The target is the CRISPR type III A-associated protein Csm2 from Thermotogota: MNLSSMDFEDIEKRAQDIVEKLSGGKGDGQGYSSFVRNLYDIVRKINYTGNASIVKAKILLLYHISRKMDKKGKEEKKTLEELRKVLIGACNEMIEAGDEKKEEIFNKLKIFLQALIAGMKYKEVMNTMSRGR

The starting binder is a nanobody: QVQLQESGGGLVQAGGSLRLSCAASGSTSNIIYTGWYRQAPGKEREFVAAIIVGSTKHYADSVKGRFTISRDNAKNTVYLQMNSLKPEDTAVYYCAVFTISETDEDYWGQGTQVTVSS

Predicted complex (target, then binder):
Amino acid sequence: MNLSSMDFEDIEKRAQDIVEKLSGGKGDGQGYSSFVRNLYDIVRKINYTGNASIVKAKILLLYHISRKMDKKGKEEKKTLEELRKVLIGACNEMIEAGDEKKEEIFNKLKIFLQALIAGMKYKEVMNTMSRGR
Amino acid sequence: QVQLQESGGGLVQAGGSLRLSCAASGSTSNIIYTGWYRQAPGKEREFVAAIIVGSTKHYADSVKGRFTISRDNAKNTVYLQMNSLKPEDTAVYYCAVFTISETDEDYWGQGTQVTVSS
Repeated sequence: MNLSSMDFEDIEKRAQDIVEKLSGGKGDGQGYSSFVRNLYDIVRKINYTGNASIVKAKILLLYHISRKMDKKGKEEKKTLEELRKVLIGACNEMIEAGDEKKEEIFNKLKIFLQALIAGMKYKEVMNTMSRGR
Repeated sequence: QVQLQESGGGLVQAGGSLRLSCAASGSTSNIIYTGWYRQAPGKEREFVAAIIVGSTKHYADSVKGRFTISRDNAKNTVYLQMNSLKPEDTAVYYCAVFTISETDEDYWGQGTQVTVSS
């Protein structure tokens, strides 16, 4: 389902589902906080009124997600592919949309990434409190 | 920079209710996570509740069904409604926010005392 067709509650729920899948993995142990923060930095710098800016962001997102997938297990790769589809799908929708719709999709994309970051912060808090018990 | 002002603490009988407030000022548009924590004397600080971005809420098992976190965006204020209070809820309650900008930062309130008498 594309971000453009989701309300903000559904966008947050989608983000938290991805956080759960990535946080449950027993991968490199570093987690995904800096990775998702970097994706957010790429998106927040988009000039959504210009397709060239959106295309540049799309290329950077693909690059960073592909690099993150390298040497990951099957379940982590599957989840990162879900993330890729959401982000690249939103960029493709922005490219095809008129200006008012571009802004709407851009705001939803930012909220989606903020929800990922916030969900990962919650997981860090829970890990810290669990260990401190 | 974000400044937090907590209020609403006090003394209450077991079974009673209190509503804590965490008012944020400054660069509040960067806040993506607000949490409530508590620390009883001689114990480690523990998580109580959180609200992320707009609506997703989380609660510690010990407070589920009794505490409700909510946000008033017009006032930049997050609330913790505490019902069916128990002596075990006695603690200093802190709010904290997580912001994202050029750097990621945590900001903490000063704390407000909640005392539940039996």

The site is largely helical. The nanobody's CDR1 and CDR2 loops cover a stretch of the target from I111 to Y122, and CDR2 also hydrogen-bonds to target E12. Framework residues rest against target Y122, V125, M126 and M129, while CDR3 reaches target R37, Y40, I117 and K121.

All structures and effects on binding described here are computed predictions, not laboratory measurements. Residues are numbered sequentially along each chain, not by an antibody scheme. Each variant makes its swaps in the parent sequence, meaning the best binder so far.

## Variant 1: I52→W

Binder I52 in CDR2 lies against target Q16 and A118. What happens if it becomes tryptophan?

Result: The calculation strongly disfavors the swap and finds no reliable placement for the binder. The double ring is probably too bulky for the space between these target residues.

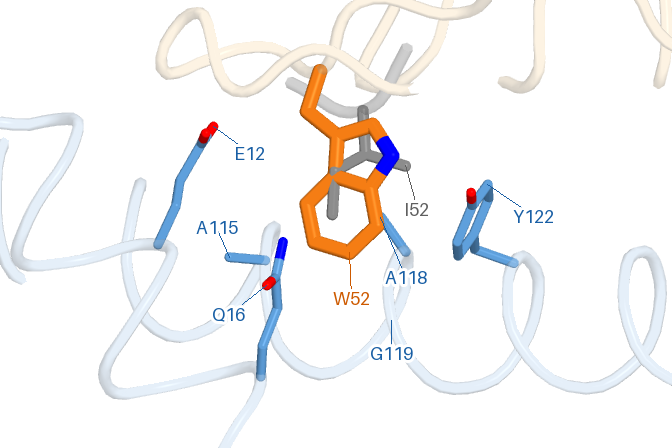
I52→W, with the old side chain gray, the new one orange and target residues, including Q16 and A118, blue. These views use one predicted model apiece and draw its polar contacts as dashes; the discussion ignores those that don't recur across predictions.

## Variant 2: I32→V and V53→P

Binder I32 in CDR1 touches target Q114, I117 and A118, while V53 in CDR2 meets target I111, Q114 and A115. How do valine at 32 and proline at 53 fare together?

Result: The pair is heavily disfavored, and the binding geometry becomes uncertain. Valine may leave a gap, or proline may distort CDR2, but their effects cannot be separated.

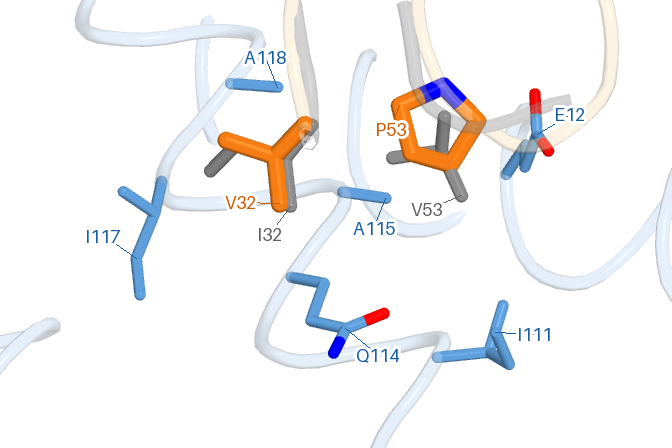
I32→V and V53→P, laid onto the parent's pose, near target I111, Q114, I117 and A118.

## Variant 3: Y33→M and V53→K

Binder Y33 in CDR1 rests on target K121 and Y122, and binder V53 on target I111, Q114 and A115. What follows from making them methionine and lysine, respectively?

Result: This variant is disfavored by a wide margin, with no dependable complex predicted. Either losing the aromatic ring or putting a charge into a packed position could be responsible.

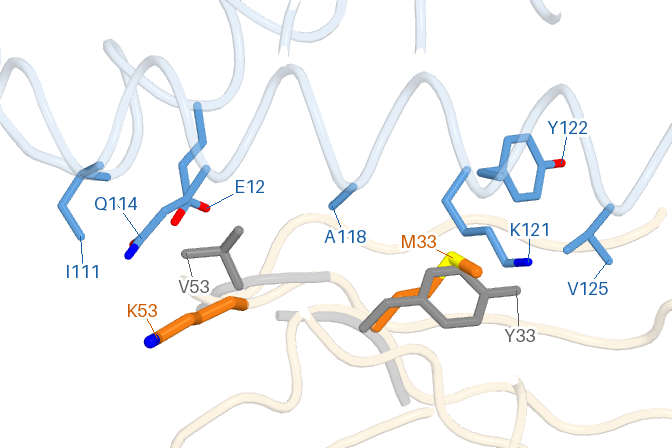
Y33→M and V53→K beside target I111, Q114, K121 and Y122.

## Variant 4: F98→H

In CDR3, binder F98 leans on target K121. How does histidine's ring compare?

Result: Histidine is strongly disfavored by the calculation, which cannot place the binder with confidence. A smaller, more polar ring may be a poor partner for the hydrocarbon stem of the target lysine.

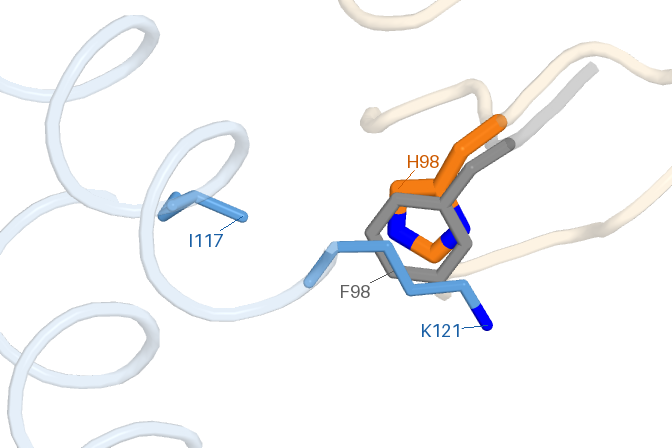
F98→H next to target I117 and K121.

## Variant 5: V53→I and T103→V

Binder V53 contacts target I111, Q114 and A115, whereas T103 in CDR3 has no consistent target partner. What do isoleucine at 53 and valine at 103 do?

Result: The calculation favors this variant, and both swaps enter the parent sequence. Binder I53 touches target Q114 and A115 but no longer I111, and binder V103 still makes no lasting contact. Extra nonpolar bulk at 53 might help, but the contacts do not explain the gain, and neither swap can be credited alone.

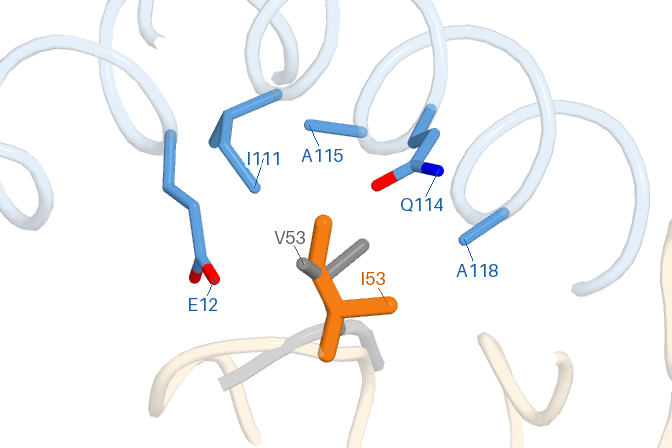
V53→I among target I111, Q114 and A115.

## Variant 6: I53→T and F98→L

Binder I53 now sits against target Q114 and A115, and binder F98 against target K121. What if they become threonine and leucine?

Result: The combination is sharply disfavored and yields no trustworthy pose. Threonine brings a hydroxyl into a packing position, and leucine removes a flat aromatic face, so either could plausibly be at fault.

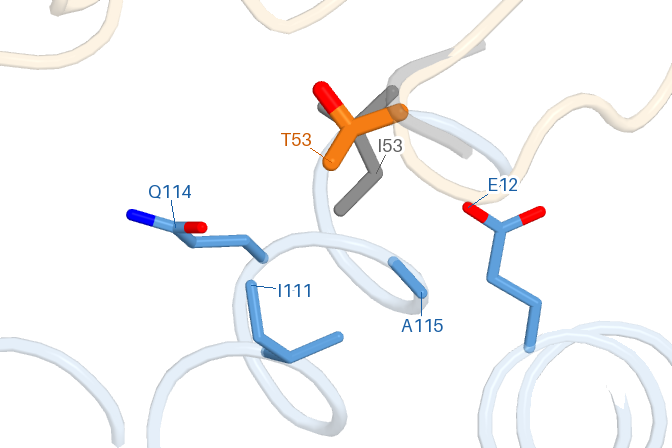
I53→T, superimposed on the parent's pose, with target Q114 and A115.

## Variant 7: I52→L

In the current parent sequence, binder I52 touches target A118 only. Does it matter if its isomer leucine takes over?

Result: Leucine is favored and is carried forward. It reaches target Q16 as well as A118. Elsewhere, binder T56 now nestles against target E12, and binder E102 gains a salt bridge to target R44. Moving the branch one carbon outward probably improves the fit without adding volume.

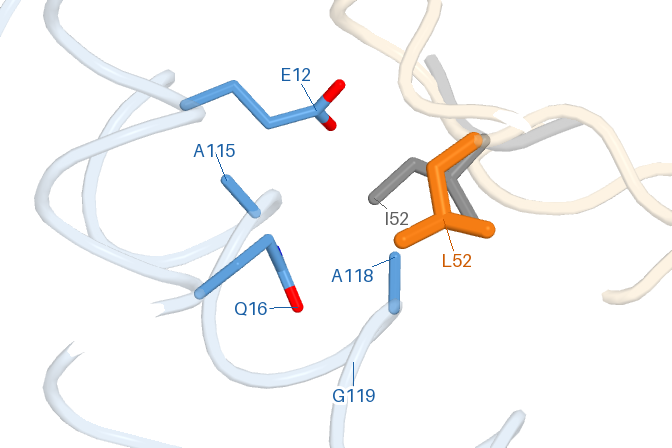
I52→L with target E12, Q16 and A118.

## Variant 8: D104→P

Binder D104 in CDR3 lies against target R37 and forms a salt bridge with it. What is the effect of proline here?

Result: The calculation has no real preference, so the parent sequence keeps D104. Proline still touches target R37, without the salt bridge, and binder S101 loses its backbone hydrogen bond to that arginine. Binder I100 trades target I117 for R37, while binder F98 picks up target I117. This repacking may offset the lost polar contacts.

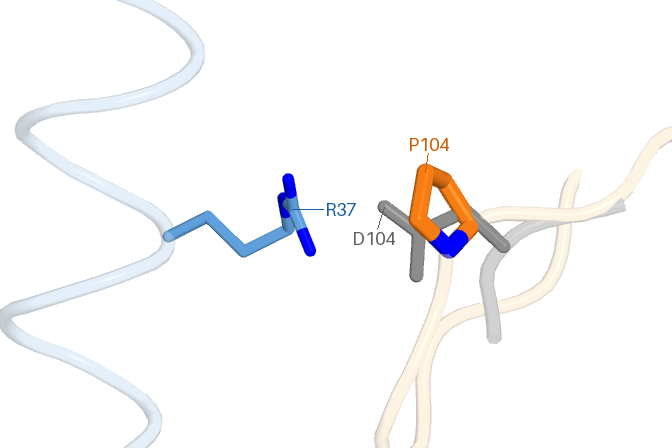
D104→P beside target R37.

## Variant 9: Y33→W

The ring of binder Y33 meets target K121 and Y122. How does a larger aromatic, tryptophan, fare?

Result: It is strongly disfavored, and no well-defined complex emerges. Aromatic character alone seems insufficient, and tyrosine's shape or hydroxyl probably matters.

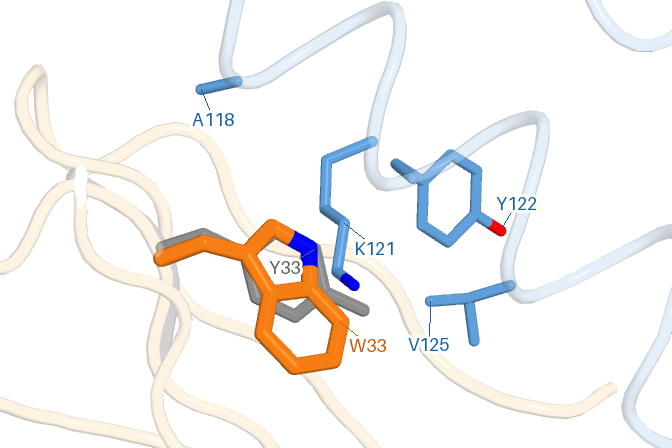
Y33→W near target K121, Y122 and V125.

## Variant 10: L52→S

Binder L52 spans target Q16 and A118. What happens with a small, polar serine?

Result: The calculation heavily disfavors serine and leaves the binder's position unresolved. Serine likely vacates space that leucine filled, suggesting that this position can be underfilled as well as overfilled.

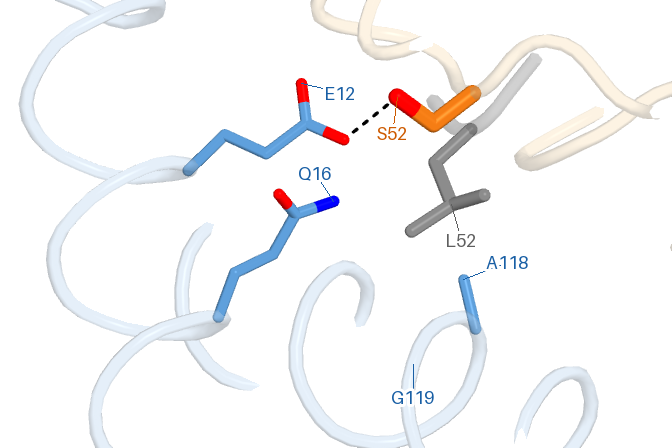
L52→S with target Q16, A118 and G119.

## Variant 11: I32→P and T56→D

Binder I32 covers target Q114, I117 and A118. In CDR2, T56 touches target E12 and hydrogen-bonds to it through both backbone and side chain. What comes of proline at 32 with aspartate at 56?

Result: Together they are disfavored by a large margin, without a credible binding arrangement. Aspartate may repel target E12, and proline may bend CDR1, though this variant isolates neither effect.

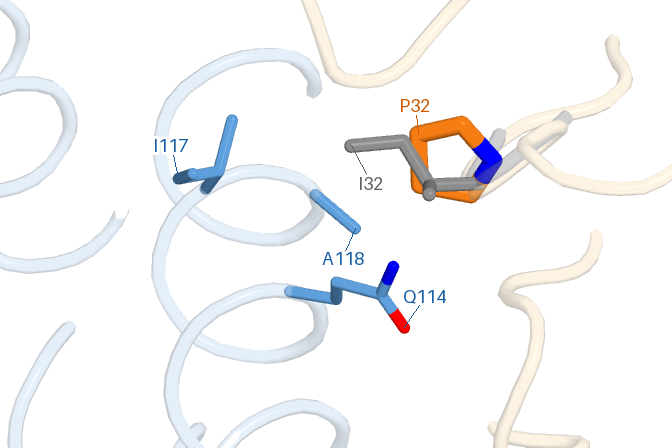
I32→P, overlaid on the parent's pose, by target Q114, I117 and A118.

## Variant 12: L52→Y

Binder L52 offers an aliphatic surface to target Q16 and A118. How does tyrosine, a ring with a hydroxyl, compare?

Result: Tyrosine is strongly disfavored by the calculation, and its contacts cannot be assigned reliably. As with tryptophan, a large rigid ring probably crowds the site.

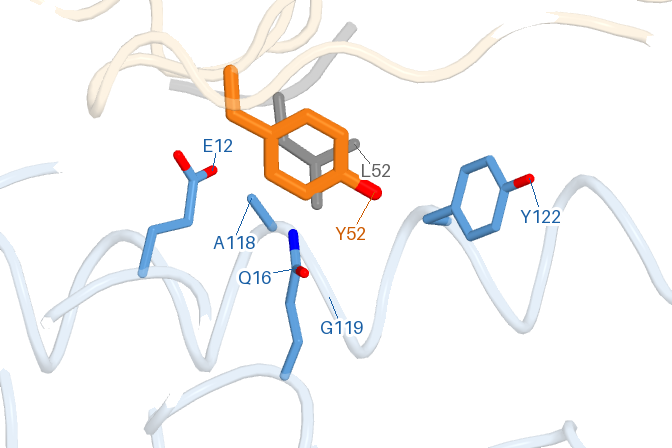
L52→Y among target Q16, A118 and Y122.

## Variant 13: S101→D

Binder S101 in CDR3 hydrogen-bonds through its backbone to target R37. What does a negatively charged aspartate change?

Result: The swap is neither favored nor disfavored to any real extent, and the parent sequence stands. The backbone bond survives, as it needs no particular side chain. Aspartate gains no salt bridge, and the one between binder E102 and target R44 disappears, apparently at little net cost.

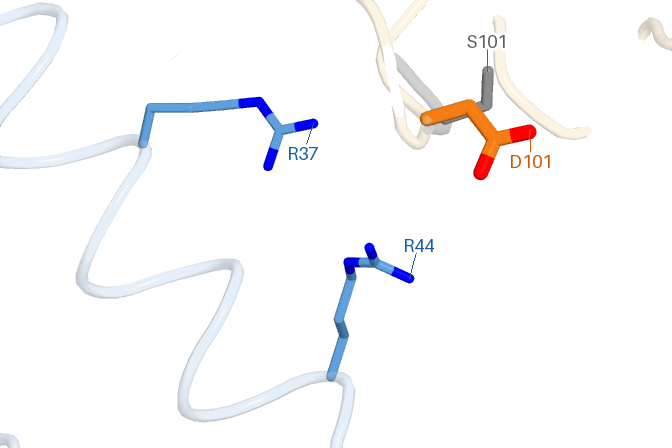
S101→D near target R37 and R44.

## Variant 14: I32→L

Binder I32 fits against target Q114, I117 and A118. What does exchanging isoleucine for leucine do at this position?

Result: Here the exchange is strongly disfavored. Leucine keeps target Q114 and I117 but loses A118. Binder F47 also parts from target V125, and binder I53 from target A115. Isoleucine's branch near the backbone may help seat the whole binder, so equal volume does not guarantee equal fit.

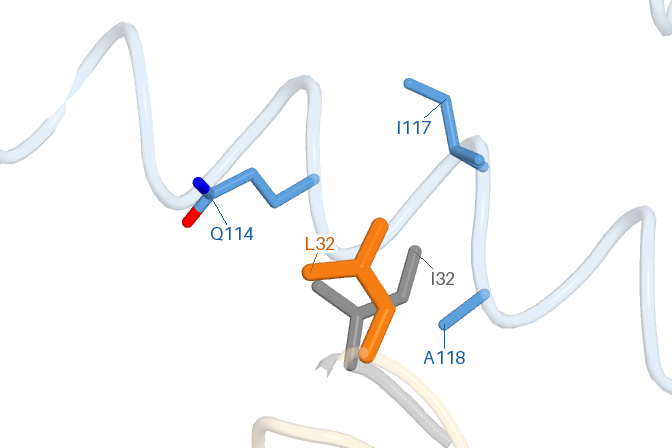
I32→L against target Q114, I117 and A118.

## Variant 15: L52→F

Binder L52 contacts target Q16 and A118. What about phenylalanine, a wholly nonpolar ring?

Result: The calculation disfavors it heavily. Binder F52 touches target E12, A118 and Y122. Binder I53 gains a backbone hydrogen bond to target E12, while binder T56 meets target K13 and hydrogen-bonds to target Q16. However, binder I32, F47 and I53 lose target I117, V125 and Q114, respectively. The ring seems to shift the binder out of its seat, at a cost the new contacts do not repay.

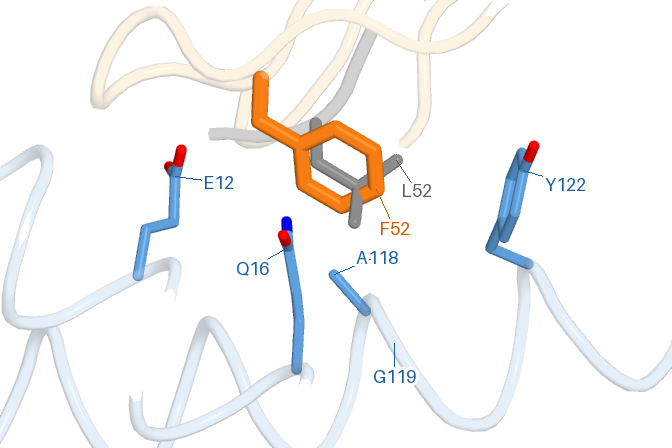
L52→F with target E12, Q16, A118 and Y122.

## Variant 16: G54→V

Binder G54 in CDR2 contributes only a backbone hydrogen bond to target E12. What happens when valine supplies a side chain?

Result: Valine is favored by the calculation and joins the parent sequence. It retains the hydrogen bond and settles against target F8, E9 and E12, while binder I53 adds a backbone bond to the same glutamate. The likely benefit is coverage of unused surface, perhaps with a steadier loop.

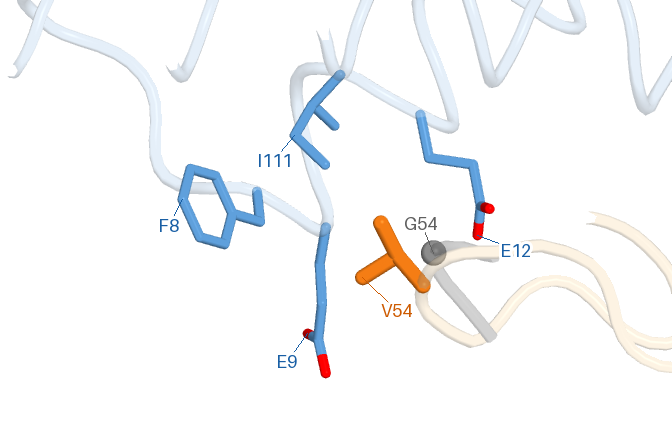
G54→V beside target F8, E9 and E12.

## The resulting design

The best design is variant 16, which carries I52→L, V53→I, G54→V and T103→V and is strongly favored over the start, with a confidently predicted interface.

Its sequence is: QVQLQESGGGLVQAGGSLRLSCAASGSTSNIIYTGWYRQAPGKEREFVAAILIVSTKHYADSVKGRFTISRDNAKNTVYLQMNSLKPEDTAVYYCAVFTISEVDEDYWGQGTQVTVSS

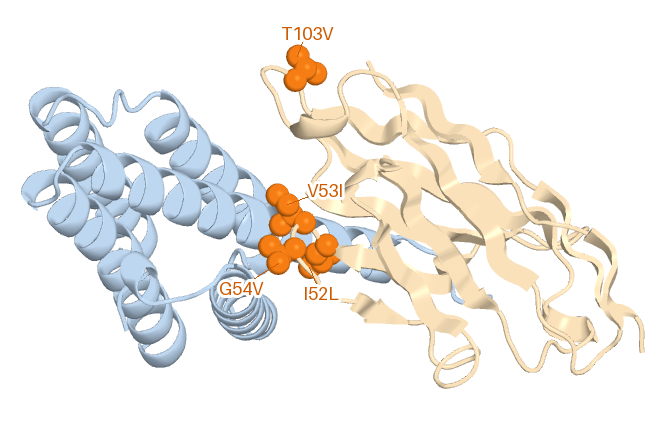
The whole final complex, with the target pale blue, the binder pale orange and side chains that differ from the start as orange spheres.

## What Csm2 wants from a binder

The predictions favor closely fitted aliphatic side chains around target Q114 to A118: isoleucine at binder position 32 and leucine at 52. Isoleucine also suits 53, although it was favored only alongside T103→V. Valine at binder 54 extends the interface to target F8 and E9, while the backbone of binder residues 53 to 56 and the T56 hydroxyl hold target E12.

Farther along, the preferred design keeps binder Y33 and F98 against target K121, which also pairs with binder D106. Framework Y37, F47 and H58 cover the target from Y122 to M129. These framework residues and D106 were never varied, so their importance is untested. CDR3 near target R37 appears more forgiving, tolerating swaps at binder 101 and 104 without gain.

The predictions argue against aromatics or serine at binder 52, leucine at 32, tryptophan at 33 and histidine at 98. Proline at 32 or 53, polar residues at 53 and aspartate at 56 are also suspect, though they appeared only in paired swaps. At the center of this site, the modelled preference is for shape as much as hydrophobicity.